# Reshaping a nanobody's interface with a BrnT family toxin

The target was a BrnT family toxin from Pseudomonadota.

Target sequence: MQFEWDPSKALINMEKHGIDFEDAIYVFAAPTLEFPDTRKDYGETRIIALGILDGRVLVVVYTDRADVRRIISARKANDHEQRTYHAALARRSPPDC

Starting nanobody, numbered sequentially along the chain: QVQLVESGGGVVQPGRSLRLSCAASGFTISSYDMGWYRQAPGKQRELVARIFIAPGFTNYADSVKGRFTISRDNSKNTMYLQMNSLKPEDTAVYYCAARRRGSRGGEYDYWGQGTQVTVSS

Co-folded model of the target and the binder:
Amino acid sequence: MQFEWDPSKALINMEKHGIDFEDAIYVFAAPTLEFPDTRKDYGETRIIALGILDGRVLVVVYTDRADVRRIISARKANDHEQRTYHAALARRSPPDC
Amino acid sequence: QVQLVESGGGVVQPGRSLRLSCAASGFTISSYDMGWYRQAPGKQRELVARIFIAPGFTNYADSVKGRFTISRDNSKNTMYLQMNSLKPEDTAVYYCAARRRGSRGGEYDYWGQGTQVTVSS
């Protein structure tokens, strides 16, 4: 998977949220819970992904452009988002009968 | 002793190709995010390409997309940069670098000495 981002926005995101995009992309190496971002008309399809990195749930917003995933923002998930992610992952795992 | 050694630089005409190699010793590249950076005289060092520990995860600067390809061969502990369709603006010293995940972005733990690439007619 090829990634891209605006370096200036990556710096702003690090200052604001303490998350490097170089680390945030690793959420996509594990299962994610994803939703379309319909809060605004962005002129492109944006996706909100809940994913895990080093035991922490992150919220990563991205848009796909051809074969490249463009990272727009990354932050730590709040308590509700963390519970939503873990509940969704528990439903995906087959139960031990 | 940790060391990164670049090779494959040189003087070439516009439109030609070069392949850079970065041989690592003292650590295993498969455990690191790796990257190529370049610096032209009087300019700040800039990203060229990154290759991540996760298979197939890569990142390219806009100026090199479609022309440059980053790769690694873990069995040789070596990273590569294939540079096609070279332009005069690609003239720079090229550095390889290694980053431990969790380090601040743009802050790499190990750097090579650099190899000169000159694209001119």
């Amino acid at each position: 998977m090829q990634f891209e981002w605006d370096p200036s926005k990556a710096l702003i995101n690090m200052e604001k949220h303490g998350i490097d995009f170089e680390d945030a992309i690793y959420v996509f190496a594990a299962p994610t819970l994803e939703f379309p971002d319909t809060r605004k008309d962005y002129g492109e399809t944006r996706i909100i992904a809940l994913g895990i990195l080093d035991g922490r749930v992150l919220v990563v917003v991205y848009t796909d452009r051809a074969d490249v995933r463009r990272i727009i923002s990354a932050r730590k998930a709040n308590d509700h988002e963390q519970r939503t992610y873990h509940a969704a992952l528990a439903r995906r795992s087959p139960p031990d009968c | 002793q940790v060391q990164l050694v670049e090779s494959g630089g040189g003087v070439v005409q516009p439109g030609r190709s070069l392949r850079l190699s970065c041989a690592a010793s003292g650590f295993t590249i498969s455990s690191y995010d790796m990257g190529w950076y370049r610096q032209a005289p009087g300019k700040q060092r800039e990203l060229v390409a990154r290759i991540f520990i996760a298979p197939g995860f890569t990142n390219y600067a806009d100026s090199v997309k479609g022309r440059f390809t980053i790769s690694r061969d873990n069995s040789k502990n070596t990273m590569y940069l294939q540079m096609n369709s070279l332009k005069p603006e690609d003239t720079a010293v090229y550095y390889c670098a290694a980053r431990r995940r969790g380090s601040r972005g743009g802050e790499y733990d190990y750097w090579g000495q650099g190899t000169q690439v000159t694209v001119s007619s």

Every structure and every effect on binding described here came from computation, not experiment.

## The binder's loops against the target's first strand and nearby helix

The first trial changed Phe57 to Trp in CDR2 and Tyr108 to Asn in CDR3, and taken together these replacements were predicted to favor binding. Trp57 kept the old ring's contacts with target Met1, Phe3, Ile25, Phe28 and Ala29, and also reached Tyr26, against which binder Ile53 and Ala54 stopped packing. Position 108 lost its hydrogen bond to target Glu22, while binder Arg99 gained a salt bridge there. Either fuller coverage of the hydrophobic patch or the new charge pair may have helped. Both replacements were kept in the working design, the best sequence so far.

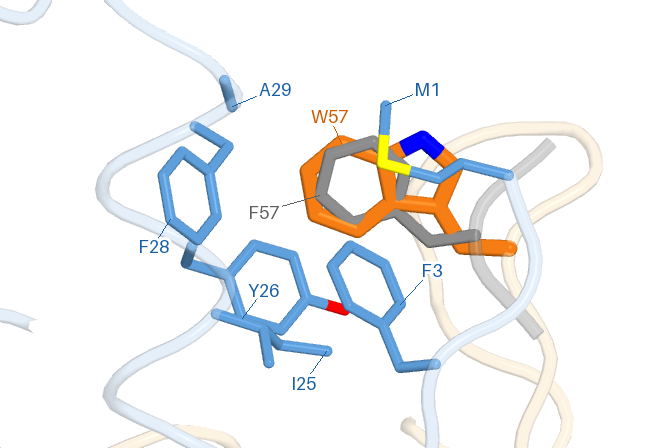
Phe57 to Trp, with the old side chain gray, the new one orange, and target Met1, Phe3, Ile25, Tyr26, Phe28 and Ala29 blue. Only one of the repeated predictions is pictured each time, with dashes for its possible hydrogen bonds; the text follows the consensus of the predictions, so the two can differ.

Introducing Asn59 to Tyr into CDR2 increased the predicted affinity. Asparagine had hydrogen-bonded to the backbone of target Phe3 and rested against Trp5. Tyrosine gave up that bond but lay against both Glu4 and Trp5, and binder Arg99 gained packing against target Glu22. The ring's broader surface probably outweighed the lost bond, and Tyr59 joined the working design.

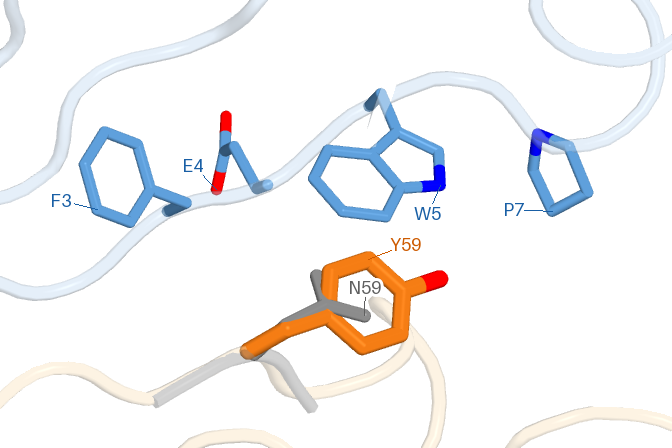
Asn59 to Tyr beside target Phe3, Glu4, Trp5 and Pro7.

Where Asp33 to Thr in CDR1 and Phe52 to Tyr in CDR2 were made together, modelled affinity fell steeply. Asp33 had packed against target Tyr26 and hydrogen-bonded to it, whereas threonine only grazed Tyr26 and Glu22. Tyr52 retained the contacts with target Glu22, Ile25 and Tyr26, so position 33 was the likelier cause. Neither replacement was kept.

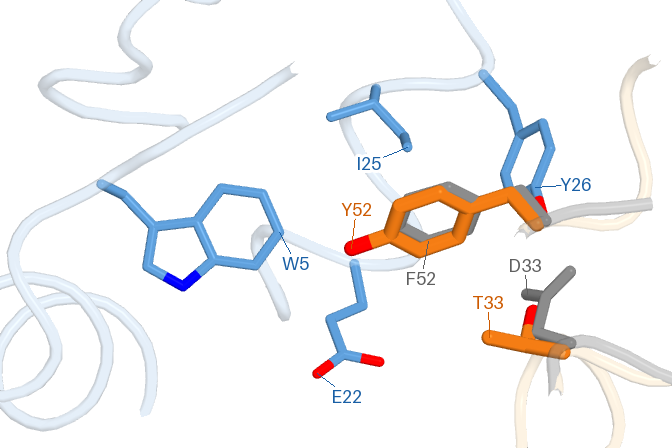
Asp33 to Thr and Phe52 to Tyr near target Trp5, Glu22, Ile25 and Tyr26.

Changing Ile53 to Leu in CDR2 was expected to leave the complex about as strong as before. Both residues hydrogen-bonded to target Tyr26 through their backbone, which probably made side-chain branching unimportant. The working design kept Ile53.

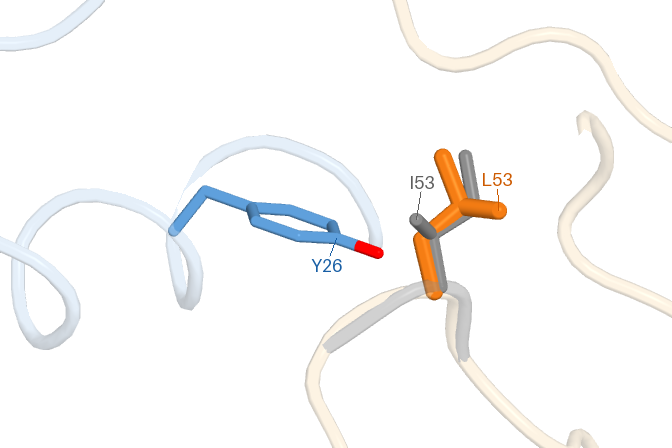
Ile53 to Leu beside target Tyr26.

With Thr58 to Ile, also in CDR2, computed binding came out about equal to that of the working design. Either residue paired its backbone with those of target Met1 and Phe3, as neighboring strands do in a sheet. That pairing apparently had no need of threonine's hydroxyl, but isoleucine added nothing, so Thr58 stayed.

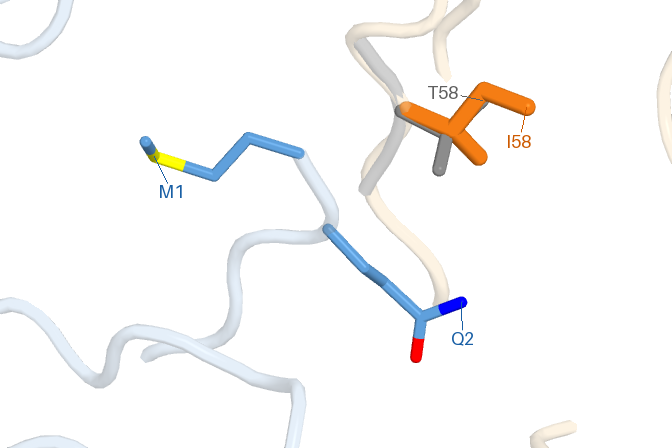
Thr58 to Ile beside target Met1 and Gln2.

Once the binder acquired Asp33 to Ile and Trp57 to Phe, the modelled complex was far less stable. Isoleucine's side chain could not hydrogen-bond to target Tyr26 and hardly reached it. Phe57 also fell short of Tyr26, although binder Ile53 and Ala54 resumed packing there. Both replacements could have contributed, and both were discarded.

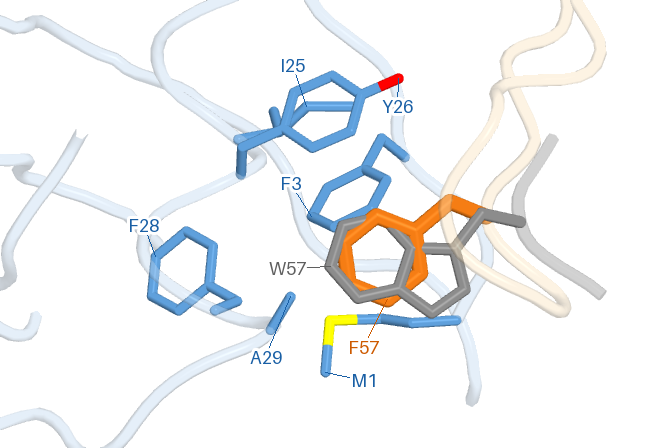
Trp57 to Phe among target Met1, Phe3, Ile25, Tyr26, Phe28 and Ala29.

## CDR2 and CDR3 across the acidic and hydrophobic surfaces

Taken as a pair, Arg50 to Lys and Thr58 to Ser in CDR2 were predicted to disfavor binding. Lys50 preserved the salt bridge to target Glu22 and packed against it, while binder Phe52 and Arg99 lost their packing there. Ser58 maintained the backbone pairing. The rearrangement around Glu22 may have been the cost, but the trial did not separate the two replacements, and neither was adopted.

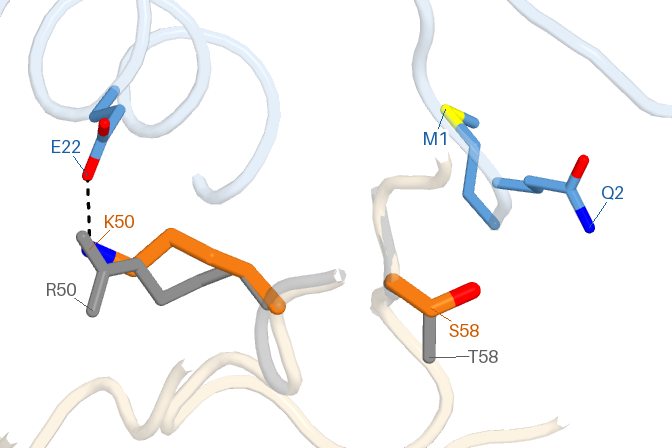
Arg50 to Lys and Thr58 to Ser with target Met1, Gln2 and Glu22.

Introducing Gly102 to Phe into CDR3 left predicted affinity essentially unchanged. The backbone hydrogen bond to target Asp23 survived, and the ring settled against target Asp23, Leu53 and Asp54. However, binder Arg101 lost its salt bridge to Asp54, which may have cancelled the gain. Gly102 was retained.

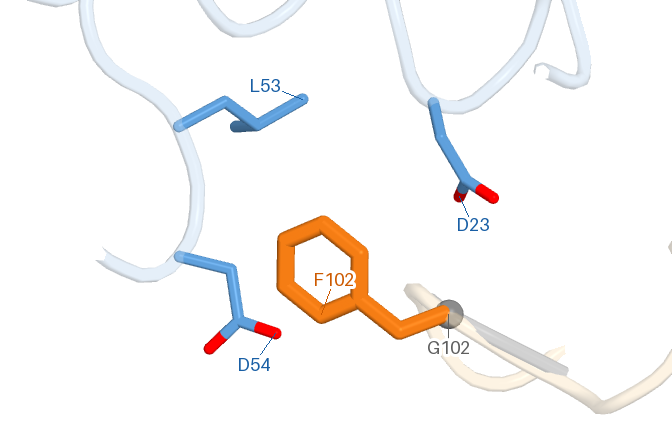
Gly102 to Phe beside target Asp23, Leu53 and Asp54.

Where Phe52 to Tyr was combined with Trp57 to Tyr, computed affinity was roughly preserved. Tyr52 added a hydrogen bond to target Glu22. Tyr57 lost contact with target Tyr26 but bonded to the backbone of Phe28 and Ala29. New hydrogen bonds often gain little because they replace bonds to water, which may have applied here. The pair was not kept, but its tolerance of Tyr52 further implicated Thr33 in the third trial.

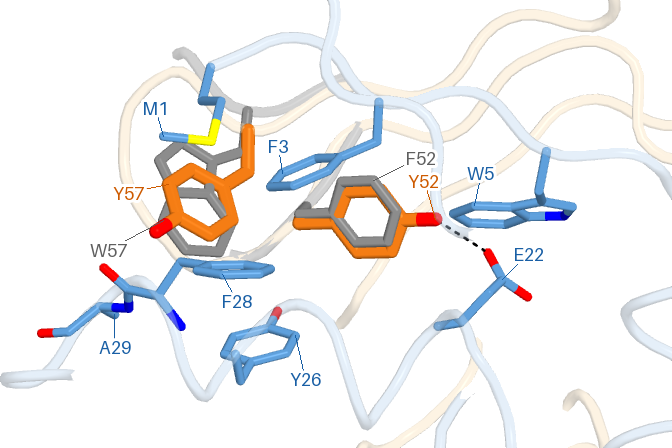
Phe52 to Tyr and Trp57 to Tyr among target Met1, Phe3, Trp5, Glu22, Tyr26, Phe28 and Ala29.

Tyr59 to Trp in CDR2, together with Gly106 to Met in CDR3, was expected to make little difference to the strength of the complex. Trp59 extended its packing to target Phe3 and Pro7. Gly106 had only brushed target Asp20, whereas methionine lay against Ala10, Leu11, Met14 and Asp20. Binder Arg99 meanwhile lost its salt bridge to target Glu22, so extra packing may again have been offset by a lost charge pair. The working design stayed as it was.

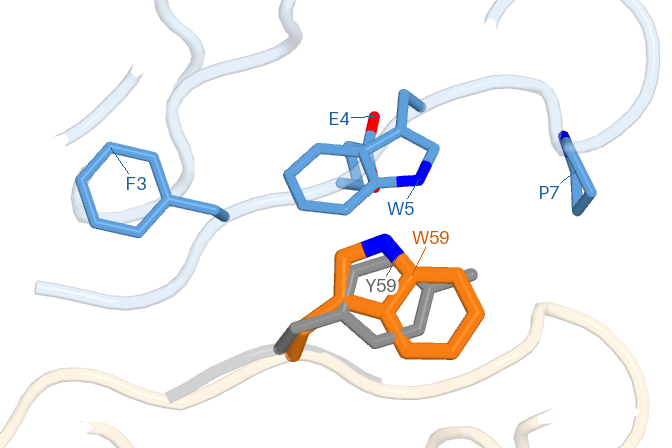
Tyr59 to Trp beside target Phe3, Glu4, Trp5 and Pro7.

## CDR1 and target Tyr26

With Asp33 to Tyr and Thr58 to Ser, predicted binding came out far weaker than for the working design. The binder shifted on the target, and Tyr33 met target Asp20 and Glu22 instead of Tyr26. Ser58 lost the backbone pairing, and binder Arg101 no longer rested on target Tyr26. Because Ser58 had supported that pairing earlier, the bulky ring at position 33 was the more plausible cause of the shift. Both replacements were dropped.

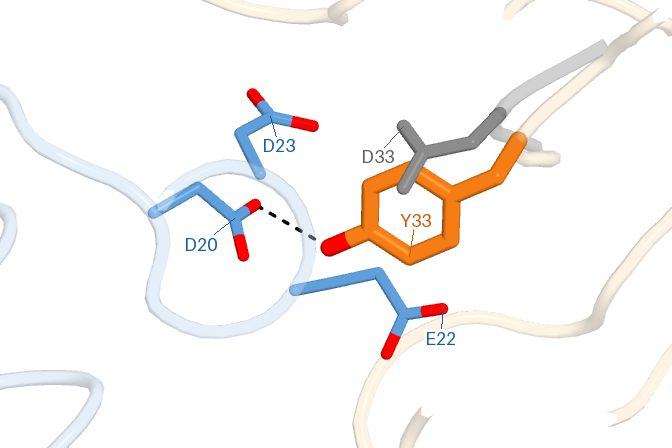
Asp33 to Tyr near target Asp20, Glu22 and Asp23, with the old binder laid onto the new pose.

When the binder acquired Asp33 to Ala alone, the modelled complex was less stable. Alanine scarcely reached target Tyr26, losing both the hydrogen bond and the packing, and was not kept. This trial isolated the value of Asp33, whose short carboxylate side chain probably suited the tyrosine hydroxyl. The drop was smaller than with threonine, isoleucine or tyrosine, though each of those had come with a second replacement.

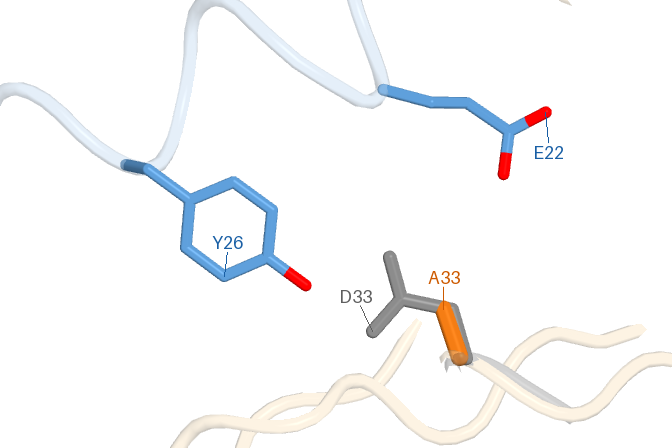
Asp33 to Ala beside target Glu22 and Tyr26.

## The target's surface from Asp20 to Ala29

Taken on its own, Arg99 to Glu in CDR3 was predicted to disfavor binding strongly. Arginine had formed salt bridges with target Asp20, Glu22 and Asp23. The variant could not be placed reliably on the target, so its contacts were unknown, but repulsion between glutamate and this acidic cluster was a natural explanation. Arg99 stayed.

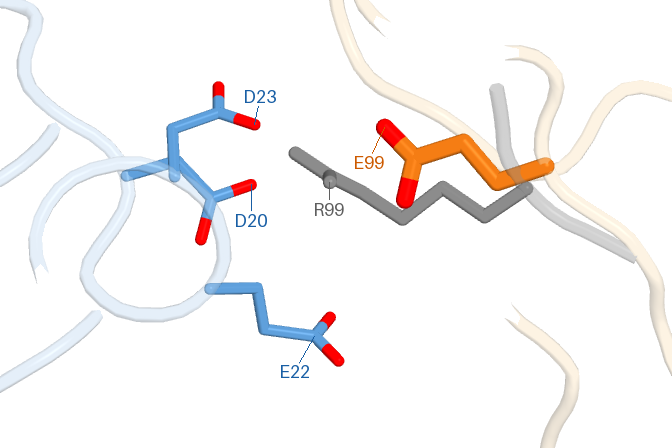
Arg99 to Glu near target Asp20, Glu22 and Asp23, with the variant laid onto the earlier design's pose.

Introducing Arg50 to His and Arg99 to Asn greatly decreased the predicted affinity. Again no dependable bound arrangement emerged. Both arginines had paired with the target's acidic cluster, and their substitutes were shorter and largely uncharged. This suggested that losing reach and positive charge was costly even without a charge reversal. Neither replacement was carried forward.

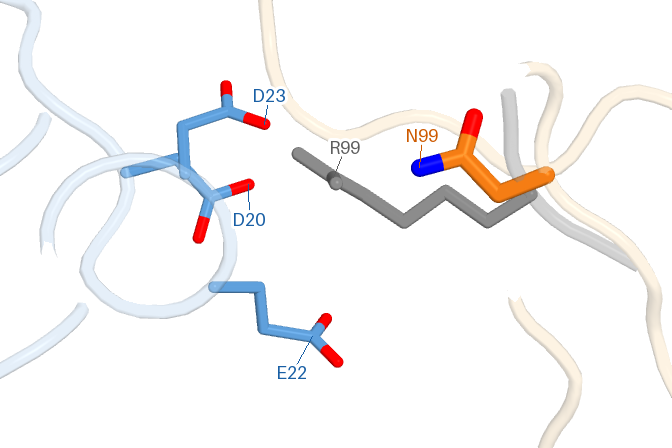
Arg99 to Asn near target Asp20, Glu22 and Asp23, with the variant laid onto the earlier design's pose.

Where Trp57 to Tyr was made alone, modelled affinity held about level. Tyrosine again covered the hydrophobic patch and traded contact with target Tyr26 for hydrogen bonds to the backbone of Phe28 and Ala29, while binder Ala54 packed against Tyr26. These effects seemed to balance, and the working design kept Trp57.

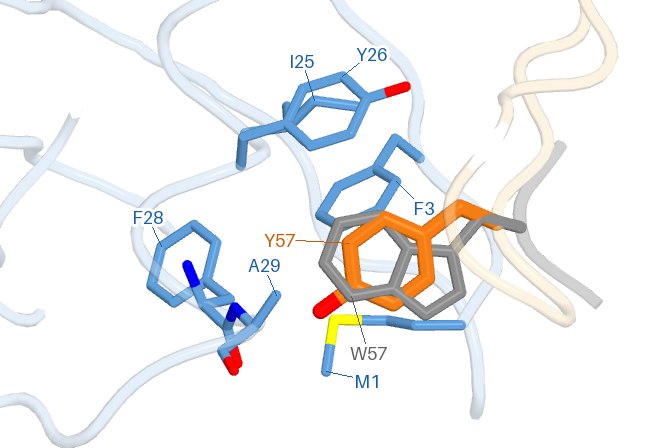
Trp57 to Tyr among target Met1, Phe3, Ile25, Tyr26, Phe28 and Ala29.

Changing Arg50 to Tyr was expected to weaken the complex severely. The variant's position on the target was too uncertain to show contacts, but a neutral ring could not have reproduced the salt bridge to target Glu22, and its bulk may also have fitted poorly. Arg50 was retained.

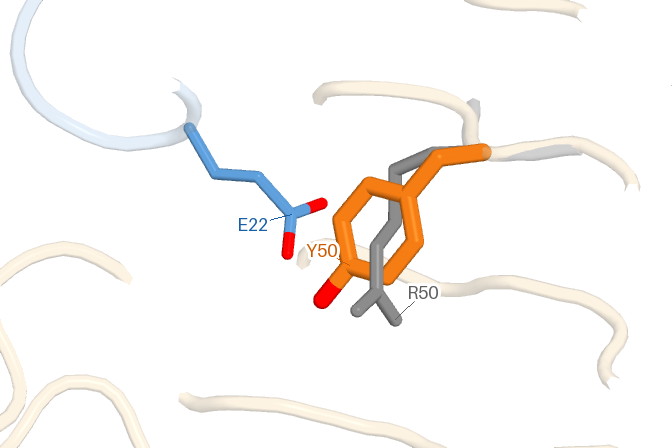
Arg50 to Tyr near target Glu22, with the variant laid onto the earlier design's pose.

## The interface as a whole

The best design carried Phe57 to Trp, Asn59 to Tyr and Tyr108 to Asn. It was predicted to bind better than the starting nanobody, with a confidently modelled interface.

Final sequence: QVQLVESGGGVVQPGRSLRLSCAASGFTISSYDMGWYRQAPGKQRELVARIFIAPGWTYYADSVKGRFTISRDNSKNTMYLQMNSLKPEDTAVYYCAARRRGSRGGENDYWGQGTQVTVSS

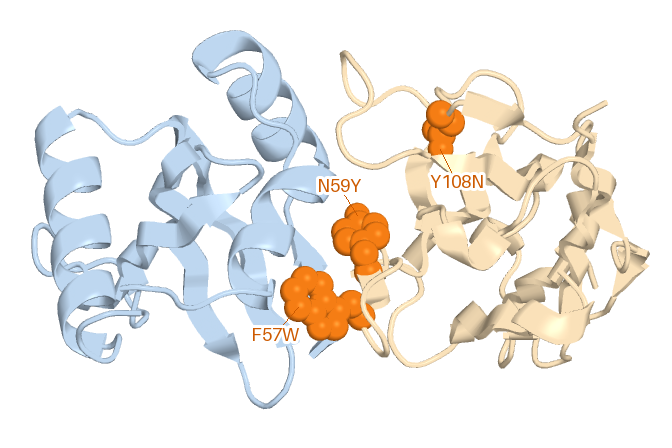
The final complex, with the target pale blue, the binder pale orange and the side chains that differ from the start as orange spheres.

The predictions favored arginines at binder positions 50 and 99, facing the target's acidic cluster, and aspartate at position 33 to hydrogen-bond to target Tyr26. They also favored an aromatic face on CDR2: Phe or Tyr at 52, Trp or Tyr at 57 over the hydrophobic patch, and Tyr, or possibly Trp, at 59 against target Glu4 and Trp5. Binder positions 53 and 58 worked through their backbones and accepted leucine and isoleucine, respectively.

The predictions argued against replacing Asp33 or removing the positive charge at 50 or 99, and even lysine at 50 was doubtful. Designs with larger hydrophobic residues at 102 or 106 showed no computed gain and each lost a salt bridge, so added packing seemed worth pursuing only with the existing charge pairs intact.